Biochemist: The target is the acyl carrier protein from Magnetococcales, a member of the small, mostly helical family that carries acyl chains in fatty acid synthesis. Its sequence, which may be one domain of the protein, is: MMNNHRDRIVTFLKTVLRPSASLDQLQDHDNLVQTGYIDSLAMLEIVAFLESEFAVDFSESGVNPVDLESVDAMLALLARHQAASASH
The binder is a nanobody, numbered straight along the chain shown rather than by an antibody scheme. The starting sequence is: QVQLVESGGGLVQAGGSLRLSCVVSGSVFGVFGMGWYRQAPGKQRELVAAIIIGREPVYVDSVKGRFTISKDNAKKTVYLQMNSLKPEDTADYFCNLILWDGGLISVWGQGTQVTVSS
How does it sit?

Structural biologist: In the modelled complex it covers a mostly nonpolar patch of target helix, with Leu41, Met43, Leu44 and Ala48, and the loop from Phe58 to Asn64. From the binder, Phe32 in CDR1 lies against target Ser40. In CDR2, Ile52 covers Ser40, Leu41 and Leu44, Val58 touches Leu41, and Arg55 forms a salt bridge with Asp39. In CDR3, Ile98 meets Leu44, Trp100 meets Pro65, and Leu104 meets Met43 and Pro65. Ser106 hydrogen-bonds to Glu51, and its backbone pairs with Phe58 and Ser59. Framework residues Tyr37, Gln44, Leu47 and Trp108 add contacts along the edge. Both the structures and the outcomes here are computed: each result is a predicted change in binding, and nothing has been measured.

Biochemist: Take the first design, Phe32Tyr in CDR1 with Leu104Phe in CDR3. What is the effect of the pair on affinity for the target?

Structural biologist: Predicted affinity increases, and this design becomes the incumbent. Phe32 only packed against target Ser40; Tyr32 keeps that and adds a hydrogen bond to the Ser40 backbone. Leu104 touched Met43 and Pro65, while Phe104 also reaches Val47, Val63 and Leu68, keeping its backbone hydrogen bond with Val63. A larger aromatic side chain probably suits this nonpolar surface, but the two substitutions came together, so neither earns the credit alone.

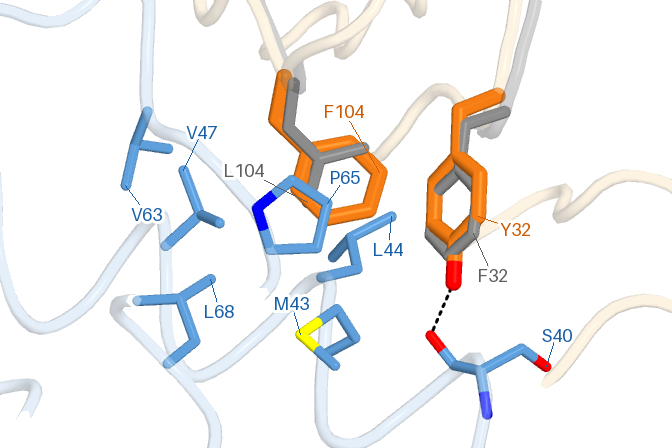
Phe32Tyr and Leu104Phe beside target residues Ser40, Met43, Leu44, Val47, Val63, Pro65 and Leu68, with old side chains gray, new ones orange and the target blue. Each close-up shows one of several predicted models, with close polar atoms joined by dashes; a bond that most other predictions lack is treated as absent in the text.

Biochemist: Next, two CDR3 substitutions, Trp100Arg and Gly103Leu. Compared with the incumbent, has binding improved?

Structural biologist: No, predicted binding declines by a large margin, and the incumbent stays. Trp100 had been resting on target Pro65, and Gly103 only grazed Val63 and Pro65. With both changed, the model cannot place the binder dependably, so there are no new contacts to trust. Swapping a broad aromatic ring for a charged chain next to a proline may be part of the trouble, though this pair cannot separate the two.

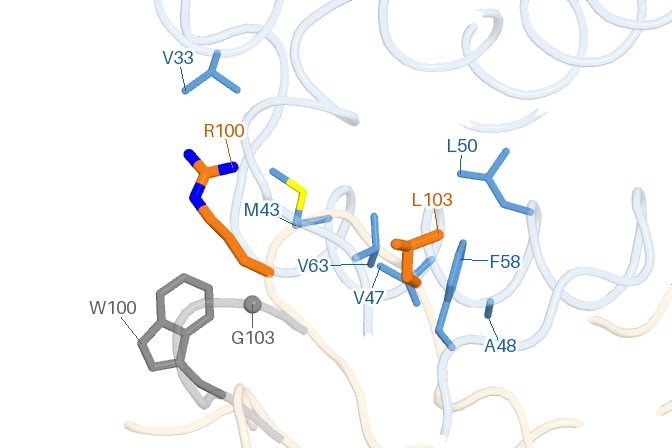
Trp100Arg and Gly103Leu laid onto the earlier design's pose, near target residues Met43, Val47, Phe58 and Val63.

Biochemist: Suppose Arg55Tyr and Val58Ile were present, both in CDR2. Would this become a poorer binder?

Structural biologist: Yes, a much poorer one by prediction, so the incumbent is kept. Arg55 had a salt bridge with target Asp39 and a hydrogen bond to Ser40; Val58 packed against Leu41. No reliable pose emerges for the new pair. Tyrosine carries no positive charge to answer Asp39, which may contribute, but the share owed to Val58Ile is unknown.

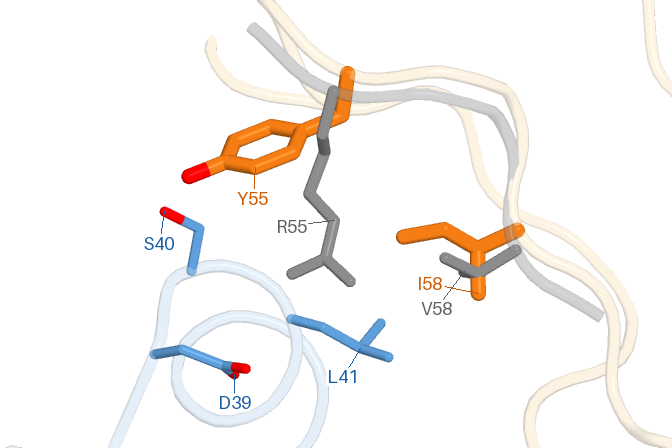
Arg55Tyr and Val58Ile near target residues Asp39, Ser40 and Leu41.

Biochemist: Then Arg55Glu in CDR2 with Trp100Arg in CDR3. What happens to affinity?

Structural biologist: Predicted affinity decreases sharply, and the incumbent is unchanged. Arg55 starts with its salt bridge to Asp39 and hydrogen bond to Ser40, and Trp100 with its packing on Pro65. The modelled complex loses a trustworthy arrangement. Glutamate would put a negative charge near the negative Asp39, and arginine would replace an aromatic ring at Pro65. Either could hurt, and this design does not say which does.

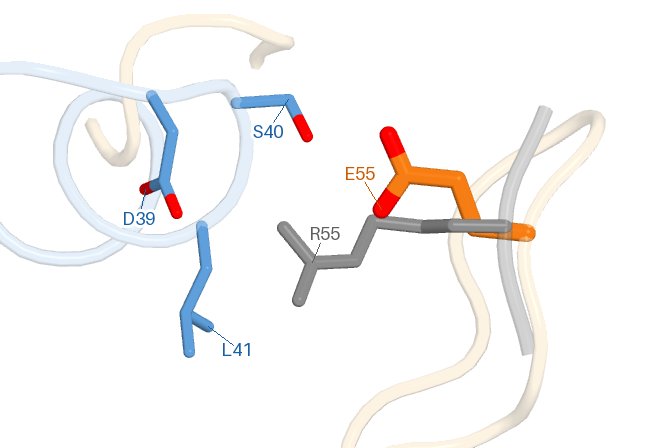
Arg55Glu laid onto the earlier design's pose, near target residues Asp39, Ser40 and Leu41.

Biochemist: Now Trp100Arg by itself. Compared with the incumbent, is binding improved?

Structural biologist: No, it is predicted to decline greatly, and the incumbent stands. This isolates the position: the only substitution is at Trp100, whose recorded contact is with target Pro65. Without the tryptophan, the binder's placement becomes uncertain throughout. The likely reason is that a flat, nonpolar ring covers a proline better than a charged chain does. It also means that Trp100Arg alone could account for the two earlier declines that included it.

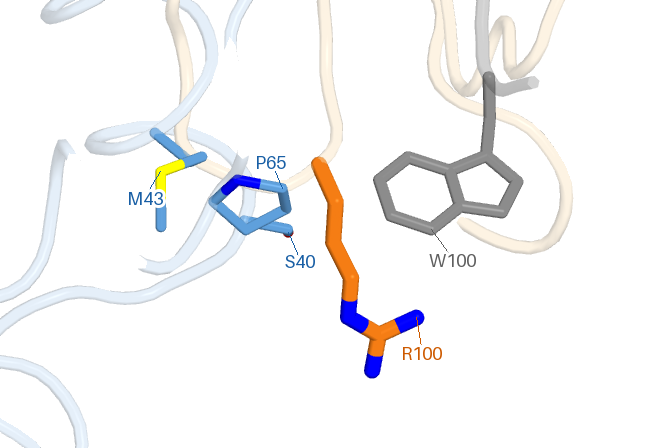
Trp100Arg laid onto the earlier design's pose, near target residues Ser40, Met43 and Pro65.

Biochemist: Suppose Phe104Asp were present in CDR3. Would the binder be poorer?

Structural biologist: Yes, far poorer in the prediction, and the incumbent remains. Phe104 packs against Met43, Val47, Val63, Pro65 and Leu68 of the target, and its backbone hydrogen-bonds with Val63. With aspartate there, no dependable pose is left. A small, charged side chain is a poor replacement for an aromatic one among so many nonpolar neighbors, which plausibly explains the size of the fall.

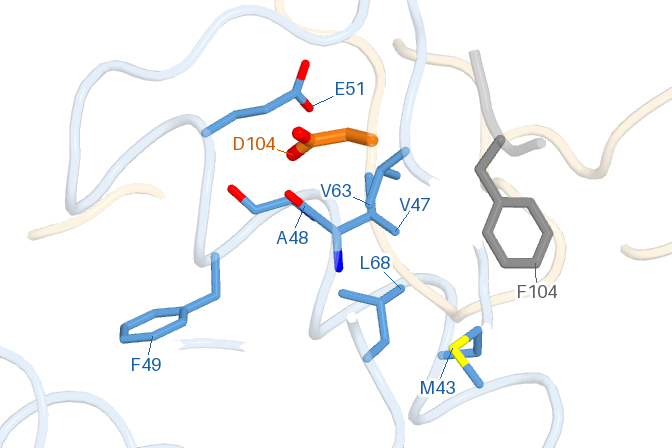
Phe104Asp laid onto the earlier design's pose, near target residues Met43, Val47, Val63 and Leu68.

Biochemist: Back to CDR2, with Arg55His alone. What is its effect on affinity?

Structural biologist: Predicted affinity decreases, though less drastically than in the previous design, and the incumbent is retained. Here the pose can still be read. Arg55 had its salt bridge with Asp39 and hydrogen bond to Ser40; His55 keeps neither, and only grazes Ser40. The shorter histidine, less reliably charged, probably cannot replace those polar contacts.

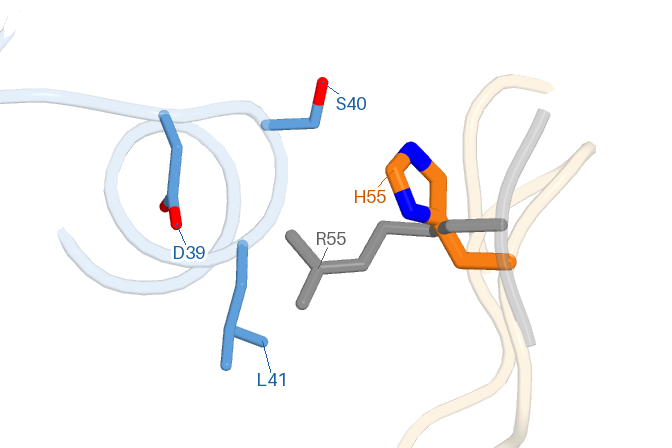
Arg55His near target residues Asp39, Ser40 and Leu41.

Biochemist: Next come Gly33Phe in CDR1 and Ile98Tyr in CDR3. Compared with the incumbent, does binding improve?

Structural biologist: No, the prediction is a large decline, and the incumbent holds. Gly33 had only slight contact with target Leu44, whereas Ile98 packed on Leu44 and Val47. The model offers no convincing pose for the new pair. Two bulky rings arriving near Leu44 may simply be too much to accommodate, but the blame cannot be divided between them.

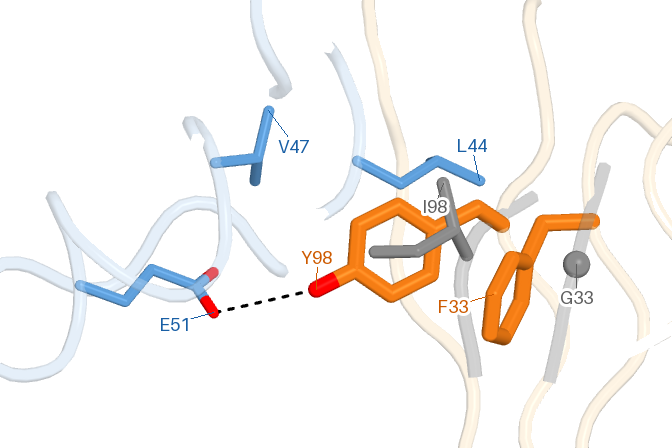
Gly33Phe and Ile98Tyr near target residues Leu44, Val47 and Glu51.

Biochemist: Suppose Ile52Met in CDR2 and Ile98Lys in CDR3 were present. A poorer binder?

Structural biologist: Yes, much poorer as modelled, so the incumbent stays in place. Ile52 covers target Ser40, Leu41 and Leu44, and Ile98 covers Leu44 and Val47. After the change, the interface can no longer be placed with confidence. Lysine's charge is an obvious mismatch for Leu44 and Val47, and that is the likelier cause, but Ile52Met was never tested apart from it.

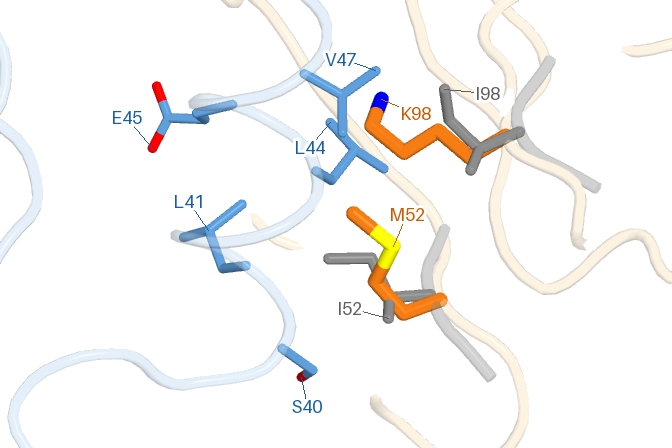
Ile52Met and Ile98Lys laid onto the earlier design's pose, near target residues Ser40, Leu41, Leu44 and Val47.

Biochemist: Consider Arg55Glu in CDR2 together with Ile98Leu in CDR3. How does affinity respond?

Structural biologist: Predicted affinity increases, and this design is the new incumbent. Glu55 gives up the salt bridge with Asp39 but keeps a hydrogen bond to Ser40. Leu98 packs on Leu44 and Val47 just as Ile98 did, as expected of a side chain of similar size and polarity. Elsewhere, Tyr32 gains packing on Met43, while Phe104 loses its packing on Val47 and Val63. These contacts do not explain the gain, and the pair leaves open which substitution brings it.

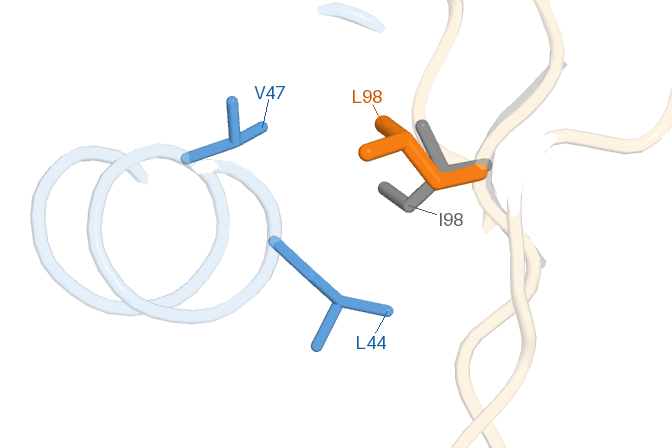
Ile98Leu near target residues Leu44 and Val47.

Biochemist: Ser106Asp and Val107Ile, neighbors at the end of CDR3. Is binding better than the incumbent's?

Structural biologist: No, predicted binding falls heavily, and the incumbent is kept. Ser106 hydrogen-bonds to target Glu51, and its backbone pairs with Phe58 and Ser59. Val107 has no steady target contact. The altered design has no dependable pose. Aspartate would set a negative charge beside the negative Glu51, so repulsion is a reasonable suspicion, although Val107Ile came along too.

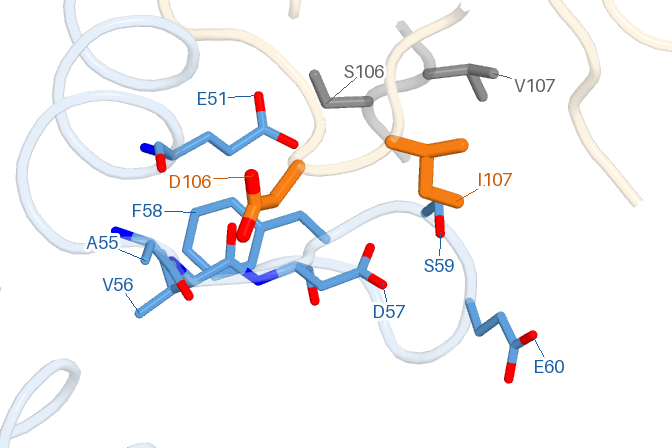
Ser106Asp and Val107Ile laid onto the earlier design's pose, near target residues Glu51, Phe58, Ser59 and Glu60.

Biochemist: Suppose Gly33Asn in CDR1 and Asn96Trp in CDR3 were present. Would the binder become poorer?

Structural biologist: Yes, by a wide margin in the prediction, and the incumbent does not change. Both original residues make only light contact, Gly33 with target Leu44 and Asn96 with Leu44 and Glu51. Even so, the substituted version gives no settled pose. Both new side chains are larger, tryptophan much more so, and crowding is a possible cause. The two effects remain entangled.

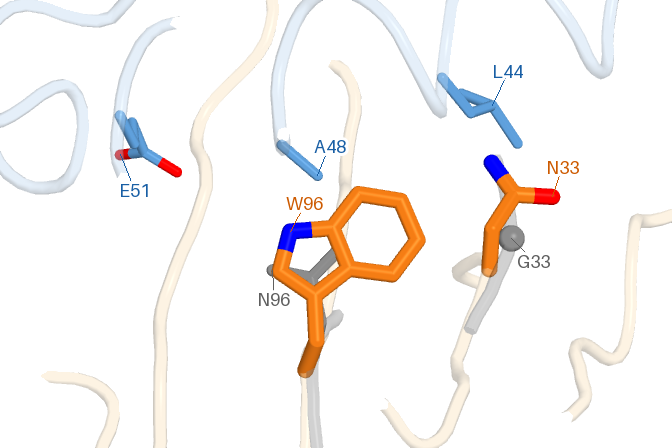
Gly33Asn and Asn96Trp near target residues Leu44, Ala48 and Glu51.

Biochemist: Gly103Val in CDR3, on its own. What is the effect on affinity?

Structural biologist: Predicted affinity increases, and this design becomes the incumbent. As a single substitution, it can take the credit. Gly103 only skimmed target Val63 and Pro65; Val103 packs on Val63 and Asn64. The likely benefit is a compact nonpolar side chain where glycine offered none.

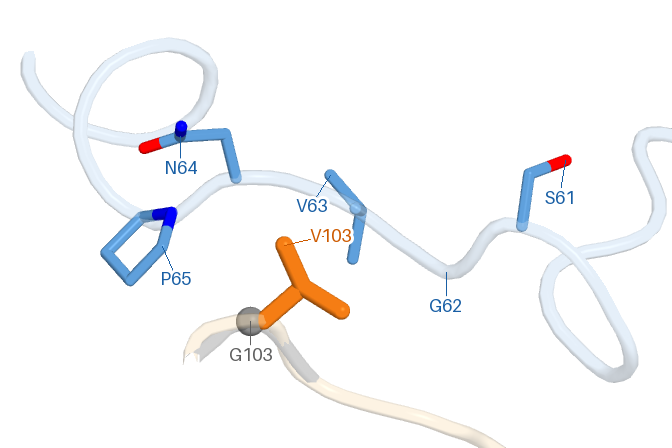
Gly103Val near target residues Ser61, Gly62, Val63, Asn64 and Pro65.

Biochemist: Now Val103Trp with Phe104Gly, side by side in CDR3. Compared with the incumbent, has binding improved?

Structural biologist: No, a steep decline is predicted, and the incumbent stands. Val103 was packing on Val63 and Asn64, and Phe104 on Met43, Pro65 and Leu68, with its backbone hydrogen-bonded to Val63. No reliable pose survives. Glycine has no side chain to cover those nonpolar residues, a probable part of the loss, but the much larger tryptophan next door may matter as well.

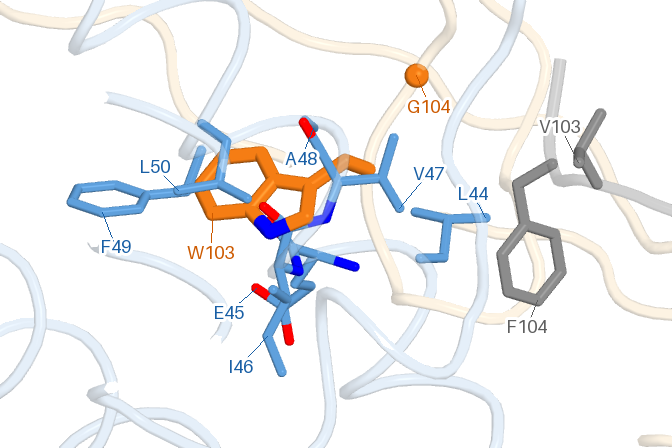
Val103Trp and Phe104Gly laid onto the earlier design's pose, near target residues Leu44, Val47, Ala48 and Leu50.

Biochemist: Suppose just Val103Leu were present. A poorer binder?

Structural biologist: Yes, a far poorer one by prediction, and the incumbent is unaffected. Val103 has its packing on Val63 and Asn64; with leucine, the model loses its confident placement. That is a striking response to one nonpolar side chain replacing another. Leucine's slightly larger size may be poorly tolerated, but the contacts do not establish that.

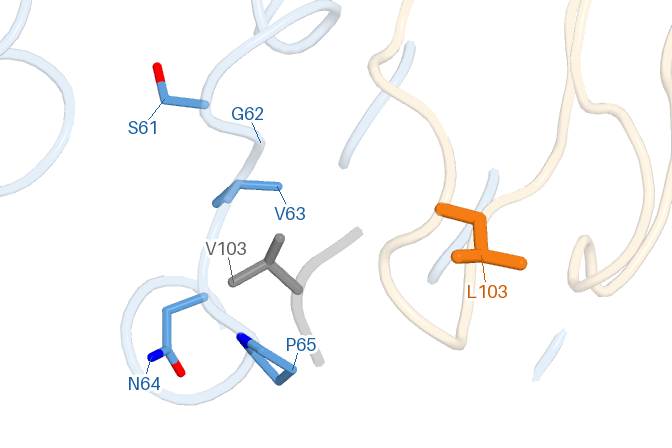
Val103Leu laid onto the earlier design's pose, near target residues Ser61, Gly62, Val63, Asn64 and Pro65.

Biochemist: And Trp100Arg combined with Val103Leu, both in CDR3. How does affinity change?

Structural biologist: Predicted affinity drops sharply, so the incumbent remains. This time the contacts are readable. Arg100 merely brushes Pro65, where Trp100 packed. Leu103 still packs on Val63 and Asn64, as Val103 did, so leucine can reach the same residues and its cost is not visible there. Framework Tyr37 also loses its packing on Leu44. The weakened Pro65 contact fits the loss of an aromatic ring, and each substitution is also predicted to be harmful alone.

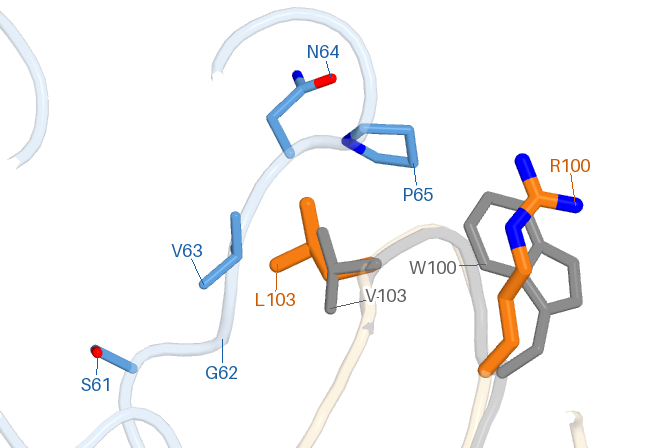
Trp100Arg and Val103Leu near target residues Ser61, Gly62, Val63, Asn64 and Pro65.

Biochemist: Ile53Ser in CDR2 with Val103Leu in CDR3. Is binding improved over the incumbent?

Structural biologist: No, it is predicted to be far weaker, and the incumbent is retained. Ile53 has no steady target contact, while Val103 packs on Val63 and Asn64. The new pair yields no pose worth reading. Val103Leu alone already produces a large predicted decline, so it could account for this one, leaving the effect of Ile53Ser undetermined.

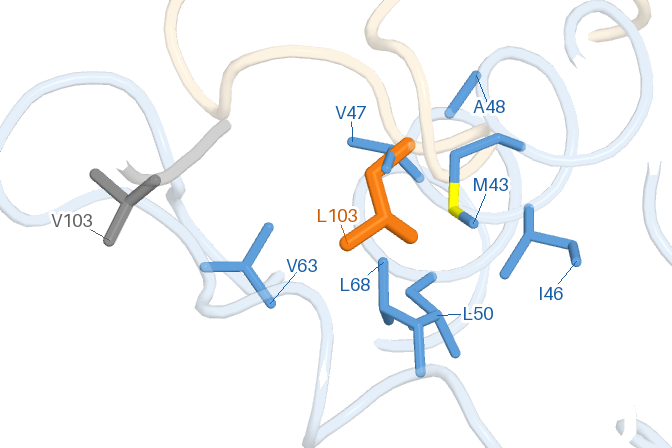
Val103Leu laid onto the earlier design's pose, near target residues Met43, Val47, Val63 and Leu68.

Biochemist: Suppose Val58Glu in CDR2 and Asp101Asn in CDR3 were present. Would the binder be poorer?

Structural biologist: No, about as good as before in the prediction, so the incumbent is not replaced. Glu58 still packs on target Leu41, as Val58 did, and position 101 has no steady target contact with either residue. The unchanged contacts fit the unchanged outcome. Glutamate's longer chain may be enough to cover Leu41 despite its charge.

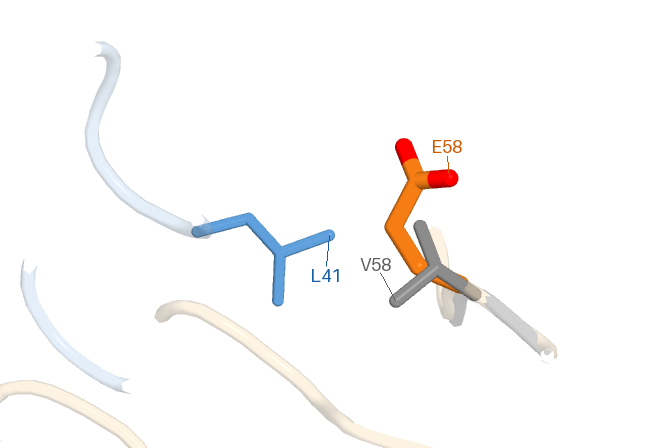
Val58Glu near target residue Leu41.

Biochemist: So which design is best overall?

Structural biologist: The one that arrived with Gly103Val. It carries Phe32Tyr, Arg55Glu, Ile98Leu, Gly103Val and Leu104Phe, and is predicted to bind far better than the starting design, with a confidently modelled interface. Its sequence is: QVQLVESGGGLVQAGGSLRLSCVVSGSVFGVYGMGWYRQAPGKQRELVAAIIIGEEPVYVDSVKGRFTISKDNAKKTVYLQMNSLKPEDTADYFCNLLLWDGVFISVWGQGTQVTVSS

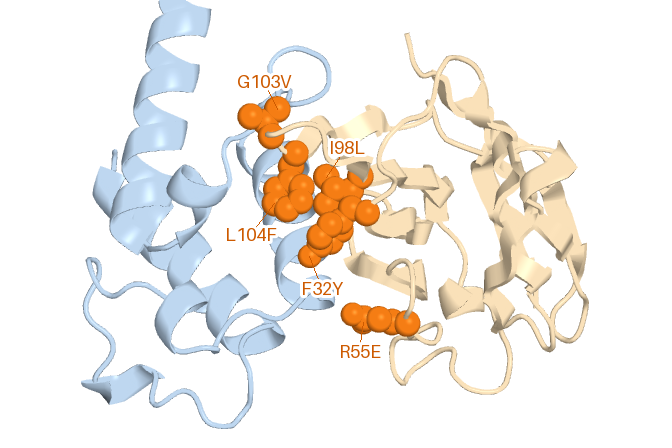
The whole final complex, with the target pale blue, the binder pale orange and the side chains that differ from the start shown as orange spheres.

Biochemist: What, then, does this target want from a binder?

Structural biologist: The predictions favor a nonpolar CDR3 with closely matched sizes. Position 100 wants tryptophan against Pro65; arginine is strongly disfavored, alone and in every combination. Position 104 favors phenylalanine over Met43, Pro65 and Leu68. Aspartate fails there alone, and glycine fails in a pair. Position 103 favors valine over glycine, but not leucine, so more bulk is not automatically better. At position 98, isoleucine and leucine both serve against Leu44 and Val47, while the designs with tyrosine or lysine do badly, each alongside a second substitution.

Biochemist: And the polar contacts?

Structural biologist: Tyr32 is favored for its hydrogen bond to the Ser40 backbone, though it was only tested with Leu104Phe. Ser106 is worth keeping beside Glu51, since the design with aspartate there fares badly, again in a pair. Position 55 is less settled: histidine is worse than arginine, yet glutamate appears in an improved design, so the Asp39 salt bridge does not look essential. Keeping Ile52 over Leu41 and Leu44 is prudent, and Gly33 is best left small, though neither was tested alone. Position 58 seems more forgiving, accepting valine or glutamate. Above all, the predictions advise against placing charge on the nonpolar patch that Trp100 and Phe104 cover.